The target is a polymerase beta nucleotidyltransferase domain-containing protein from Roseobacteraceae, or possibly one domain of it. The binding site spans helices, a strand and nearby loops, and the binder is a 117-residue nanobody.

Target sequence: MTRFEVLLEQRRQLHLKAAMAAWQTIHAQLASKGIEHELFGSLAKGDFREHSDIDLMILGKLTWEERAMVRRIAEDTASNAQVALDLFFAEDFNEKKILALLEH

Starting nanobody: QVQLVESGGGLVQPGGSLRLSCAASRSISDDEWVGWYRQAPGKERESVASHRGGRPPEYADSVKGRFTISRDNAKNTVYLQMNSLKPEDTAVYYCTTEGFPKARISWGQGTQVTVSS

This is the structural model for those sequences.
């Protein structure tokens, strides 16, 4: 492995650790509020890369204020960890589209 | 990204009315939430009104019966009709959209509403 490849791998490992820690924080806060959710995408599959986002699906039917609370928890945590986040609310999609999103 | 530009703010006496407009840089579908927030000096930003197609509008208790959110999708515009204005309605009002399929919030620059004698 070249010196550049070692440095790139170290950055990937740090990014993965930050993303996992952010996910764990988001998960704990949403669970404590009874908000059903699922992690999906590369972090869930174990193929997370340097430029990958956390992909999070929020389940159930929510009011606008509940959606704002979820956005605040998820976005603030990801921003503090300097990790990108893609947030999805399942109520916005039909079942076929939900299944398609979660497979990716 | 959508760009949002609010207008229609100004100085108005208590009991008066204003209509805020929010011009969007693209069409906003019924699947996207639209909303209005406000922030008074020294206070946290608070939700005022919100709407998504297929659901009734939602309002803060402090504005129910006085404010009405609406949209004209053909004009890419969101409105807030504000009636029976009170001094406590004084704030900067922000238009927002929540995107679809990714739920990313977009904010306008804000428009000042001042309710004073």
């Amino acid at each position: 492995m070249t010196r550049f490849e070692v440095l790139l791998e170290q950055r990937r490992q740090l990014h993965l650790k930050a993303a996992m820690a952010a996910w764990q924080t988001i998960h704990a806060q949403l669970a404590s509020k009874g908000i059903e959710h699922e992690l999906f995408g590369s972090l869930a599959k174990g193929d997370f890369r340097e430029h990958s986002d956390i992909d999070l699906m929020i389940l159930g039917k929510l009011t606008w204020e509940e959606r704002a609370m979820v956005r605040r928890i998820a976005e603030d945590t990801a921003s503090n960890a300097q990790v990108a986040l893609d947030l999805f609310f399942a109520e916005d999609f039909n079942e076929k589209k939900i299944l398609a999103l979660l497979e990716h | 990204q959508v760009q949002l530009v609010e207008s229609g703010g100004g100085l108005v006496q208590p009991g008066g009315s204003l209509r805020l407009s929010c011009a969007a840089s693209r069409s906003i579908s019924d699947d996207e939430w639209v909303g209005w927030y406000r922030q008074a000096p020294g206070k946290e930003r608070e939700s005022v009104a919100s709407h998504r197609g297929g659901r009734p509008p939602e309002y803060a208790d402090s504005v129910k019966g006085r404010f009405t959110i609406s949209r004209d999708n053909a004009k890419n515009t969101v409105y807030l009709q504000m009636n029976s204005l009170k001094p406590e309605d004084t704030a900067v009002y922000y238009c927002t959209t929540e995107g679809f399929p990714k739920a990313r919030i977009s904010w306008g620059q804000g428009t000042q509403v001042t309710v004073s004698s």

All structures and binding outcomes here are computed, not measured. Numbering is sequential along each chain and follows no antibody scheme.

The target's helices present Trp64, Arg67, Arg71, Glu91 and Asp92. Its strand contributes Asp86 through Phe89, and its loops add Lys61 through Thr63 and Phe93. Each round makes one or two swaps in the template, meaning the best nanobody so far.

## Round 1: E98Q and K102M

Modeling suggests that E98Q with K102M greatly loosens binding. In the template's CDR3, Glu98 forms salt bridges with target Arg67 and Arg71, and Lys102 forms one with target Asp86. The variant has no reliable pose. Removing both charges is a plausible cause, but their shares cannot be separated.

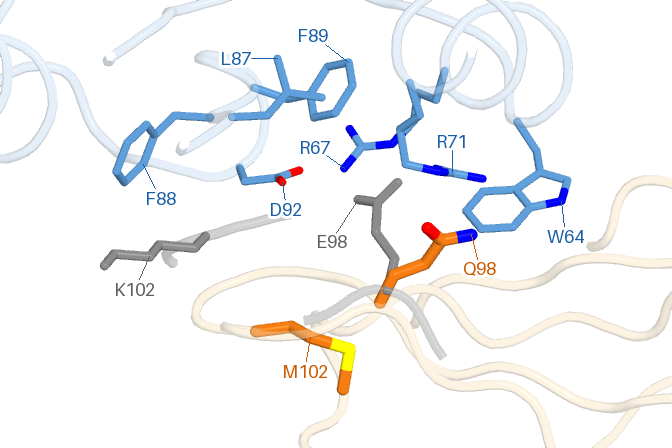
E98Q and K102M laid onto the template's pose, with old side chains gray, new ones orange and target residues, including Arg67, Arg71 and Phe88, blue. These views use one predicted model apiece and draw its polar contacts as dashes; the text goes by what most predictions agree on, which may be fewer bonds.

## Round 2: K102T

K102T leaves the predicted hold on the target looser than the template's. Threonine still rests against target Asp86 and Phe88 but cannot form lysine's salt bridge to Asp86, which probably contributes to the loss.

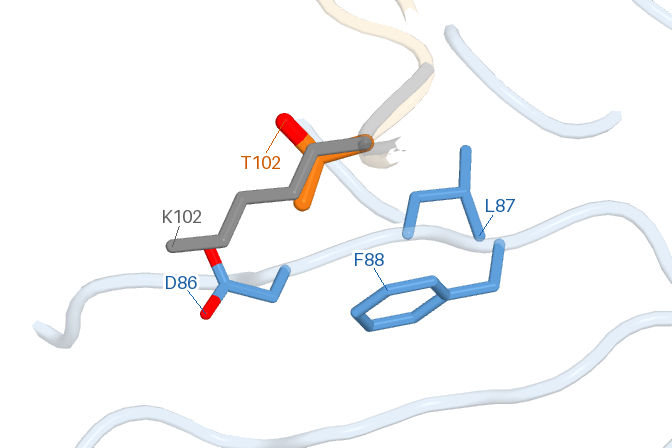
K102T beside target Asp86, Leu87 and Phe88.

## Round 3: E58K

Next to the template, the E58K variant is predicted to bind far worse. Glu58 in CDR2 hydrogen-bonds to the backbone of target Trp64. Lysine's side chain cannot accept such a bond, a possible explanation, though the variant cannot be placed with confidence.

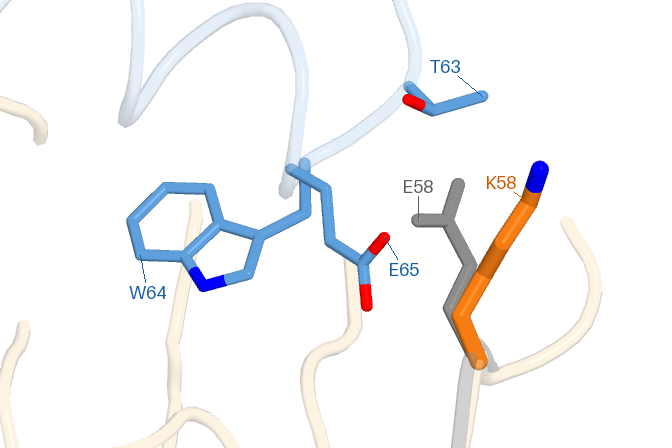
E58K laid onto the template's pose near target Thr63, Trp64 and Glu65.

## Round 4: D31N

Against the template, D31N likely wins on predicted binding. Asp31 in CDR1 has no consistent target contact, while Asn31 grazes target Asp92, and binder Glu98 gains packing against target Phe89. Removing a negative charge near Asp92 may ease repulsion. D31N joins the template.

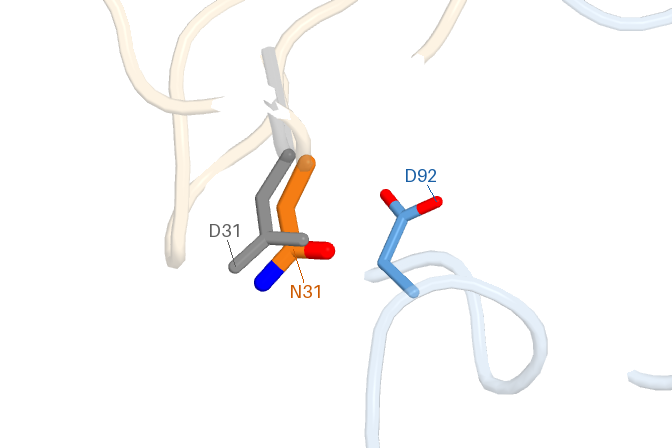
D31N near target Asp92.

## Round 5: S50V and K102N

S50V with K102N is expected to weaken the complex greatly. In CDR2, Val50 lies against target Trp64 as serine does. Binder Asn102 keeps contact with target Phe88 but loses Asp86, and binder Arg55 and Glu58 lose touch with target Lys61 and Thr63, respectively. The missing salt bridge echoes round 2, although valine's bulk may also matter.

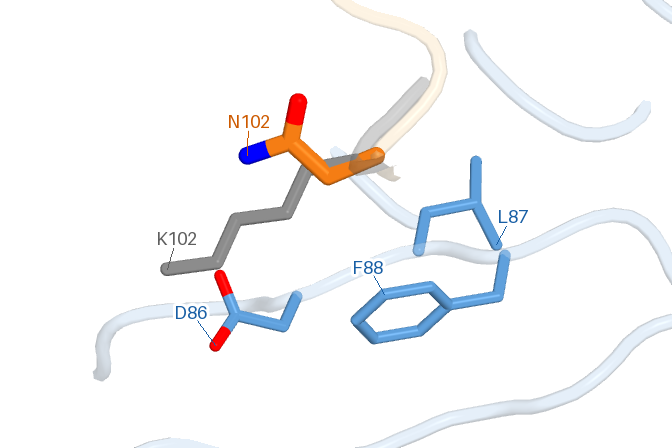
K102N beside target Asp86, Leu87 and Phe88.

## Round 6: N31L

Modeling suggests that N31L binds far more loosely than the template. The swap replaces an amide at the edge of target Asp92 with a hydrophobic group, and no dependable pose emerges. The spot may prefer a polar residue, but so light a contact does not explain so large a loss.

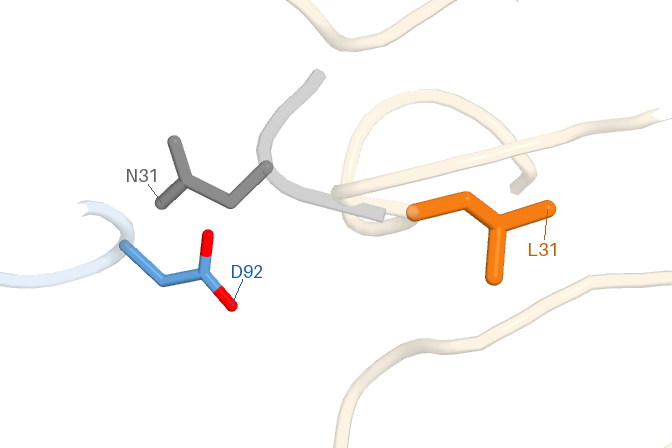
N31L laid onto the template's pose near target Asp92.

## Round 7: R52H and R104K

R52H with R104K leaves the predicted hold much looser. Arg52 in CDR2 pairs with target Asp92 and hydrogen-bonds to the target's Glu91 backbone, whereas histidine finds no lasting partner. In CDR3, Lys104 trades arginine's salt bridge with target Asp86 for a faint contact with target Glu75. Either lost pairing could account for the result.

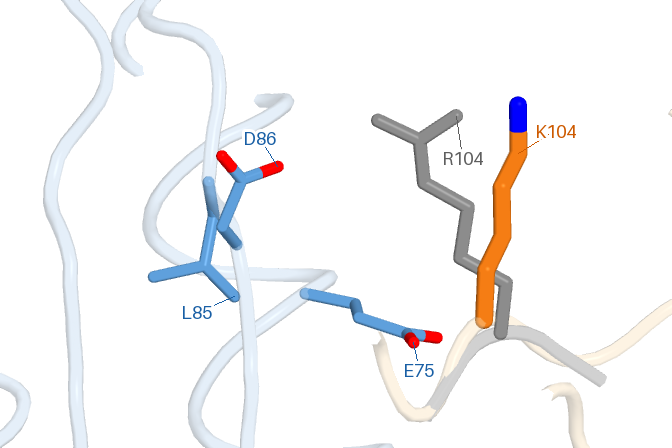
R104K with target Glu75, Leu85 and Asp86.

## Round 8: A103W

Next to the template, the A103W variant is predicted to bind far worse. Ala103 in CDR3 makes a backbone-to-backbone hydrogen bond with target Leu87 and sits against target Phe89. The variant's placement is uncertain, but tryptophan is probably too large for a spot where the main chains come so close.

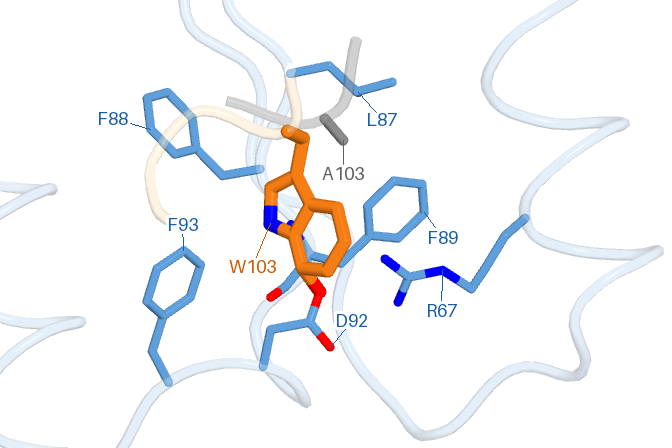
A103W among target Leu87, Phe88 and Phe89.

## Round 9: S50A

Against the template, S50A likely wins on computed binding. Both residues touch target Trp64, and the only contact change is that binder Glu98 stops packing against target Phe89, which does not explain the gain. A small nonpolar side chain may suit the indole ring better than a hydroxyl does. The template now carries D31N and S50A.

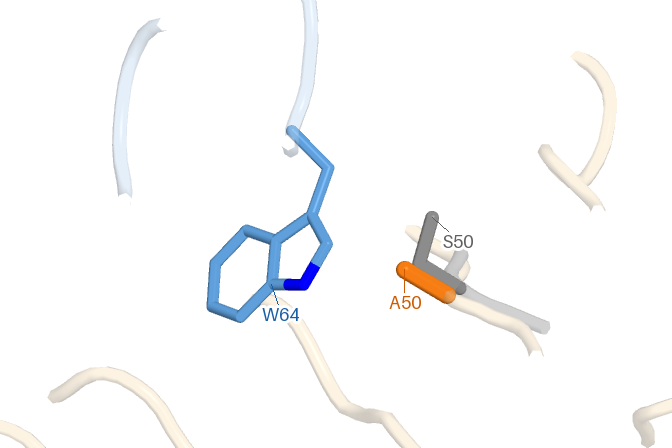
S50A against target Trp64.

## Round 10: F100Y

F100Y is expected to leave the strength of the complex about unchanged. Either ring at this CDR3 position lies against target Asp92 and Phe93, and the added hydroxyl finds no new partner. The template keeps Phe100.

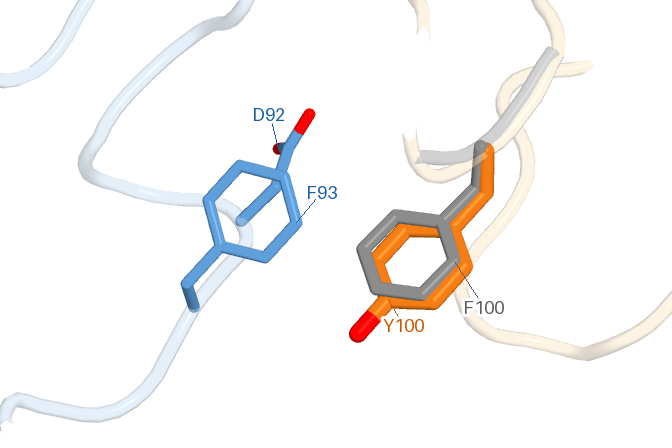
F100Y beside target Asp92 and Phe93.

## Round 11: I105M

The modeled complex suggests that I105M makes little difference to binding. Methionine packs against target Trp64 and Arg71 just as isoleucine does, so this CDR3 position seems to accept either hydrophobic shape. The template keeps Ile105.

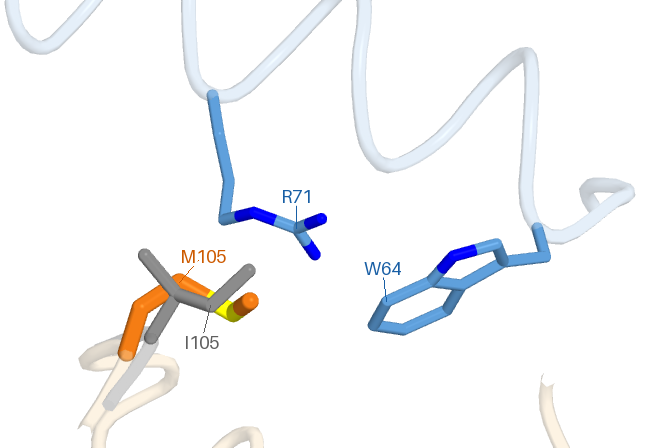
I105M beside target Trp64 and Arg71.

## Round 12: K102R

K102R leaves the predicted hold looser than the template's. Arginine retains both the salt bridge to target Asp86 and the packing against target Asp86 and Phe88, so the contacts do not explain the loss. Positive charge alone is apparently not enough, and lysine's slimmer tip may fit better.

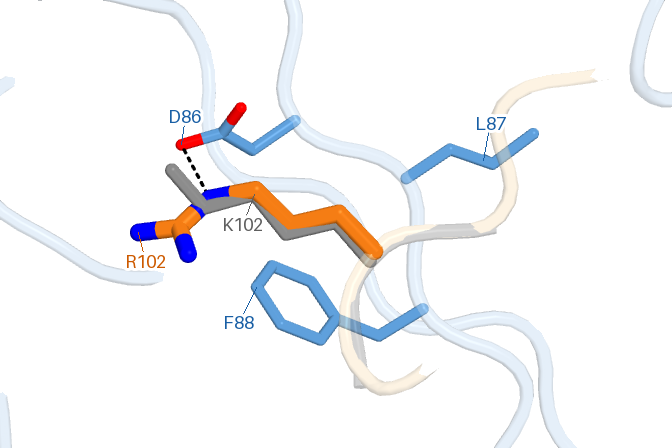
K102R beside target Asp86, Leu87 and Phe88.

## Round 13: R55H and F100Y

Next to the template, the variant with R55H and F100Y is predicted to bind worse. Arg55 in CDR2 pairs with target Glu91, hydrogen-bonds to the backbone of target Leu62 and lies along target Lys61. Histidine keeps none of this. Binder Tyr100 retains its contacts and is neutral alone in round 10, so R55H is the likely cause.

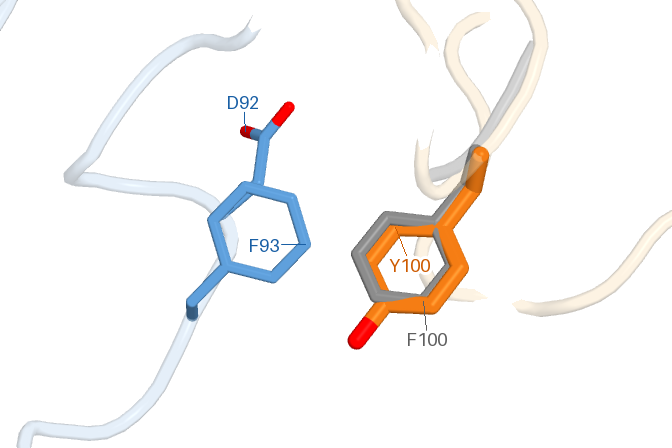
F100Y with target Asp92 and Phe93.

## Round 14: N31I

Against the template, N31I likely loses heavily on predicted binding. Isoleucine replaces the amide that brushes target Asp92, and the variant has no trustworthy pose. As with leucine, a hydrophobic side chain seems poorly suited to this acidic edge.

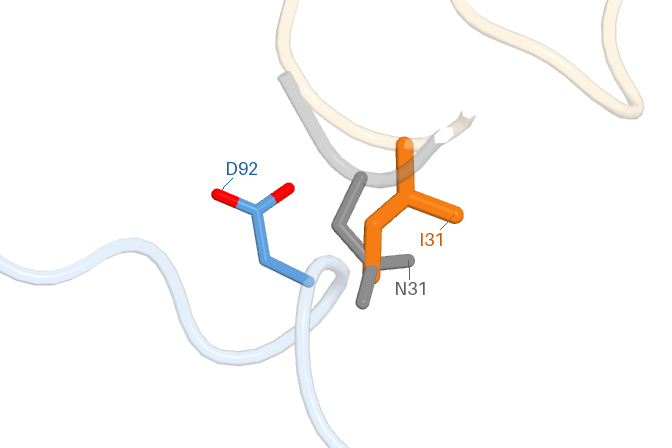
N31I laid onto the template's pose near target Asp92.

## Round 15: E58K and P101Q

E58K with P101Q is expected to weaken the complex greatly. In the template, Glu58 touches target Thr63 and bonds to the target's Trp64 backbone, while Pro101 in CDR3 rests on target Phe93. The variant cannot be placed reliably. E58K alone gives a similar result in round 3, so the effect of P101Q remains unknown.

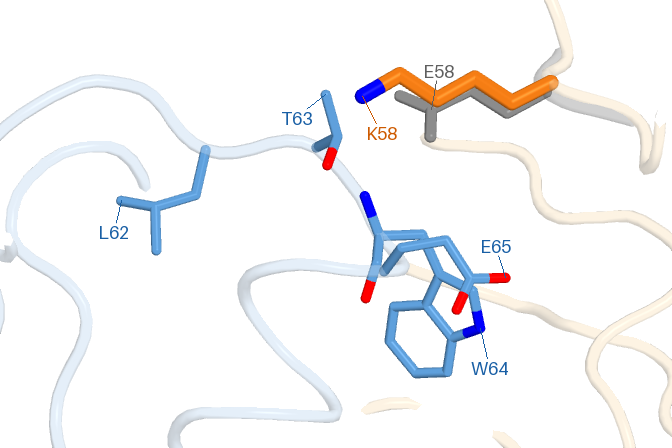
E58K laid onto the template's pose near target Leu62 through Glu65.

## Round 16: F100I and I105M

The modeled complex suggests that F100I with I105M tightens binding. Binder Ile100 still meets target Asp92 and Phe93, and binder Met105 still meets target Trp64 and Arg71. Elsewhere in the binder, Asn31 gains a hydrogen bond to the target's Asp92 backbone, Arg52 a salt bridge to target Glu91, and Pro101 packing against target Phe88.

Since I105M alone is neutral, F100I probably drives the gain, perhaps with help from the methionine. Its smaller side chain may let the neighboring loops settle closer. Both swaps join the template.

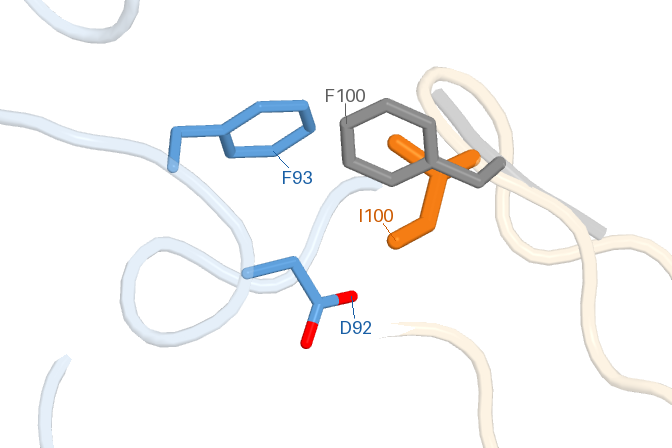
F100I beside target Asp92 and Phe93.

## Round 17: I100V and A103P

I100V with A103P leaves the predicted hold looser. The binder's shorter Val100 no longer reaches target Phe93. Its Pro103 keeps the packing against target Leu87 and Phe89 but loses the backbone hydrogen bond to Leu87, consistent with proline's missing amide hydrogen. Binder Ser47 and Glu58 each lose a contact with target Trp64, and binder Pro101 leaves target Phe88. Neither swap can be singled out.

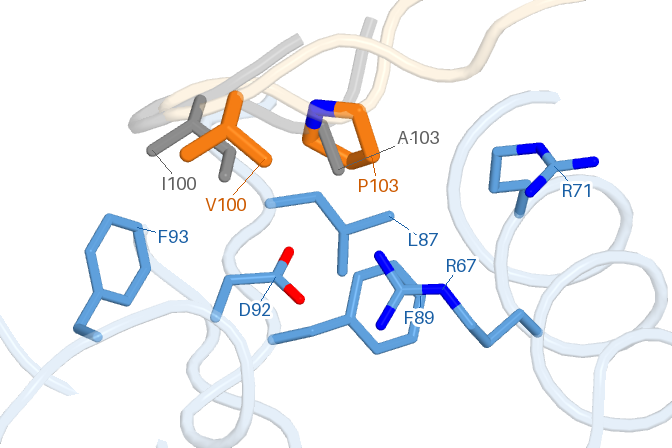
I100V and A103P among target Leu87, Phe89, Asp92 and Phe93.

## Round 18: E98M

Next to the template, the E98M variant is predicted to bind worse. Methionine packs against target Trp64, Arg67, Arg71 and Phe89 and removes a negative charge near target Asp92, while binder Arg52 adds contacts with target Glu91. These changes apparently do not repay the loss of glutamate's salt bridges to the target arginines.

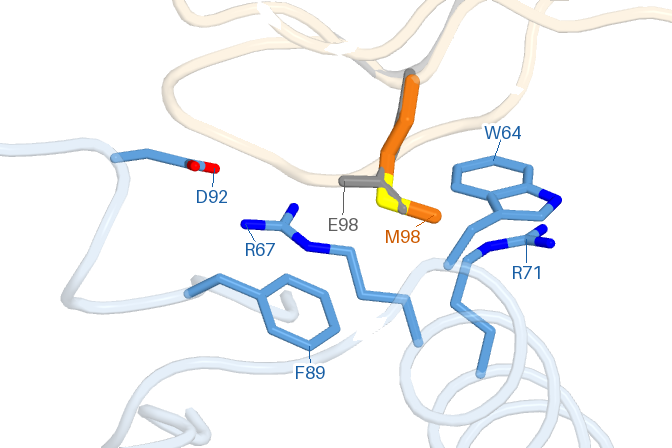
E98M among target Trp64, Arg67, Arg71 and Phe89.

## Round 19: N31Y

Against the template, N31Y likely loses on predicted binding. The template's Asn31 hydrogen-bonds to the backbone of target Asp92, whereas tyrosine only skims that residue. A compact amide seems better shaped to make this bond.

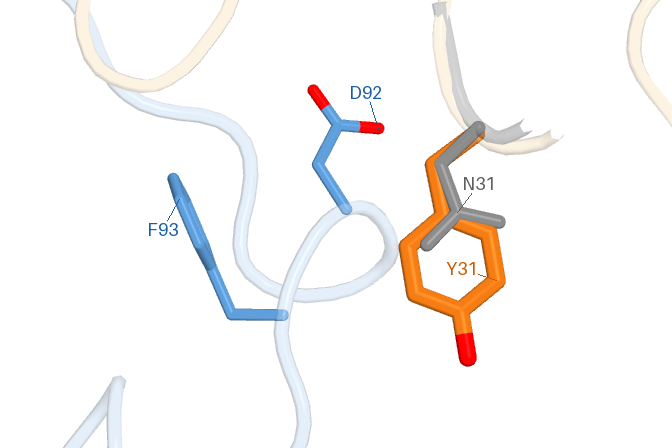
N31Y near target Asp92 and Phe93.

## The resulting design

The best design overall comes from round 16 and carries D31N, S50A, F100I and I105M. It is predicted to bind far better than the starting nanobody, and its interface is modeled with confidence.

Final nanobody: QVQLVESGGGLVQPGGSLRLSCAASRSISDNEWVGWYRQAPGKERESVAAHRGGRPPEYADSVKGRFTISRDNAKNTVYLQMNSLKPEDTAVYYCTTEGIPKARMSWGQGTQVTVSS

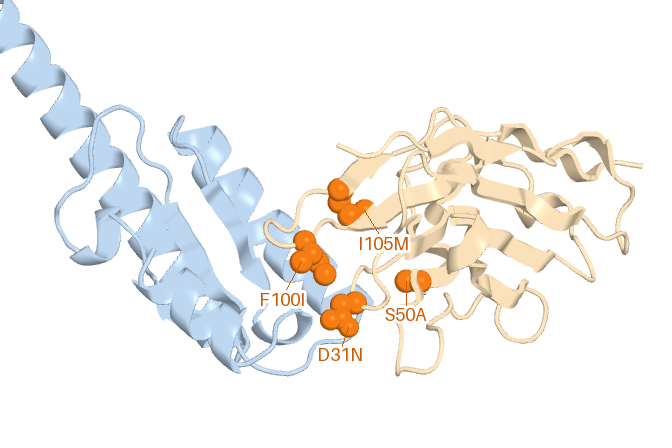
The whole final complex, with the target pale blue, the binder pale orange and the side chains that differ from the start as orange spheres.

## What the target wants

The predictions favor a binder that surrounds target Trp64 and matches the charges across the site. Binder Trp33, Tyr37, a small Ala50 and a hydrophobic Met105 or Ile105 pack around that tryptophan, while binder Tyr37, Ser47 and Glu58 supply hydrogen bonds. The favored charges are glutamate at binder position 98 for target Arg67 and Arg71, lysine at 102 for target Asp86, and arginine at 55 for target Glu91. Binder Arg52 and Arg104 also pair with target acids, though they are only tested together.

Near target Asp92 and Phe93, the predictions favor a neutral asparagine at binder position 31 and, alongside Met105, isoleucine at 100. Alanine at binder position 103 leaves room for backbone pairing with the target strand.

In the binder, they argue against hydrophobic or aromatic residues at 31, charge reversal at 58, great bulk at 103, even the conservative arginine at 102, and trading salt bridges for extra packing at 98.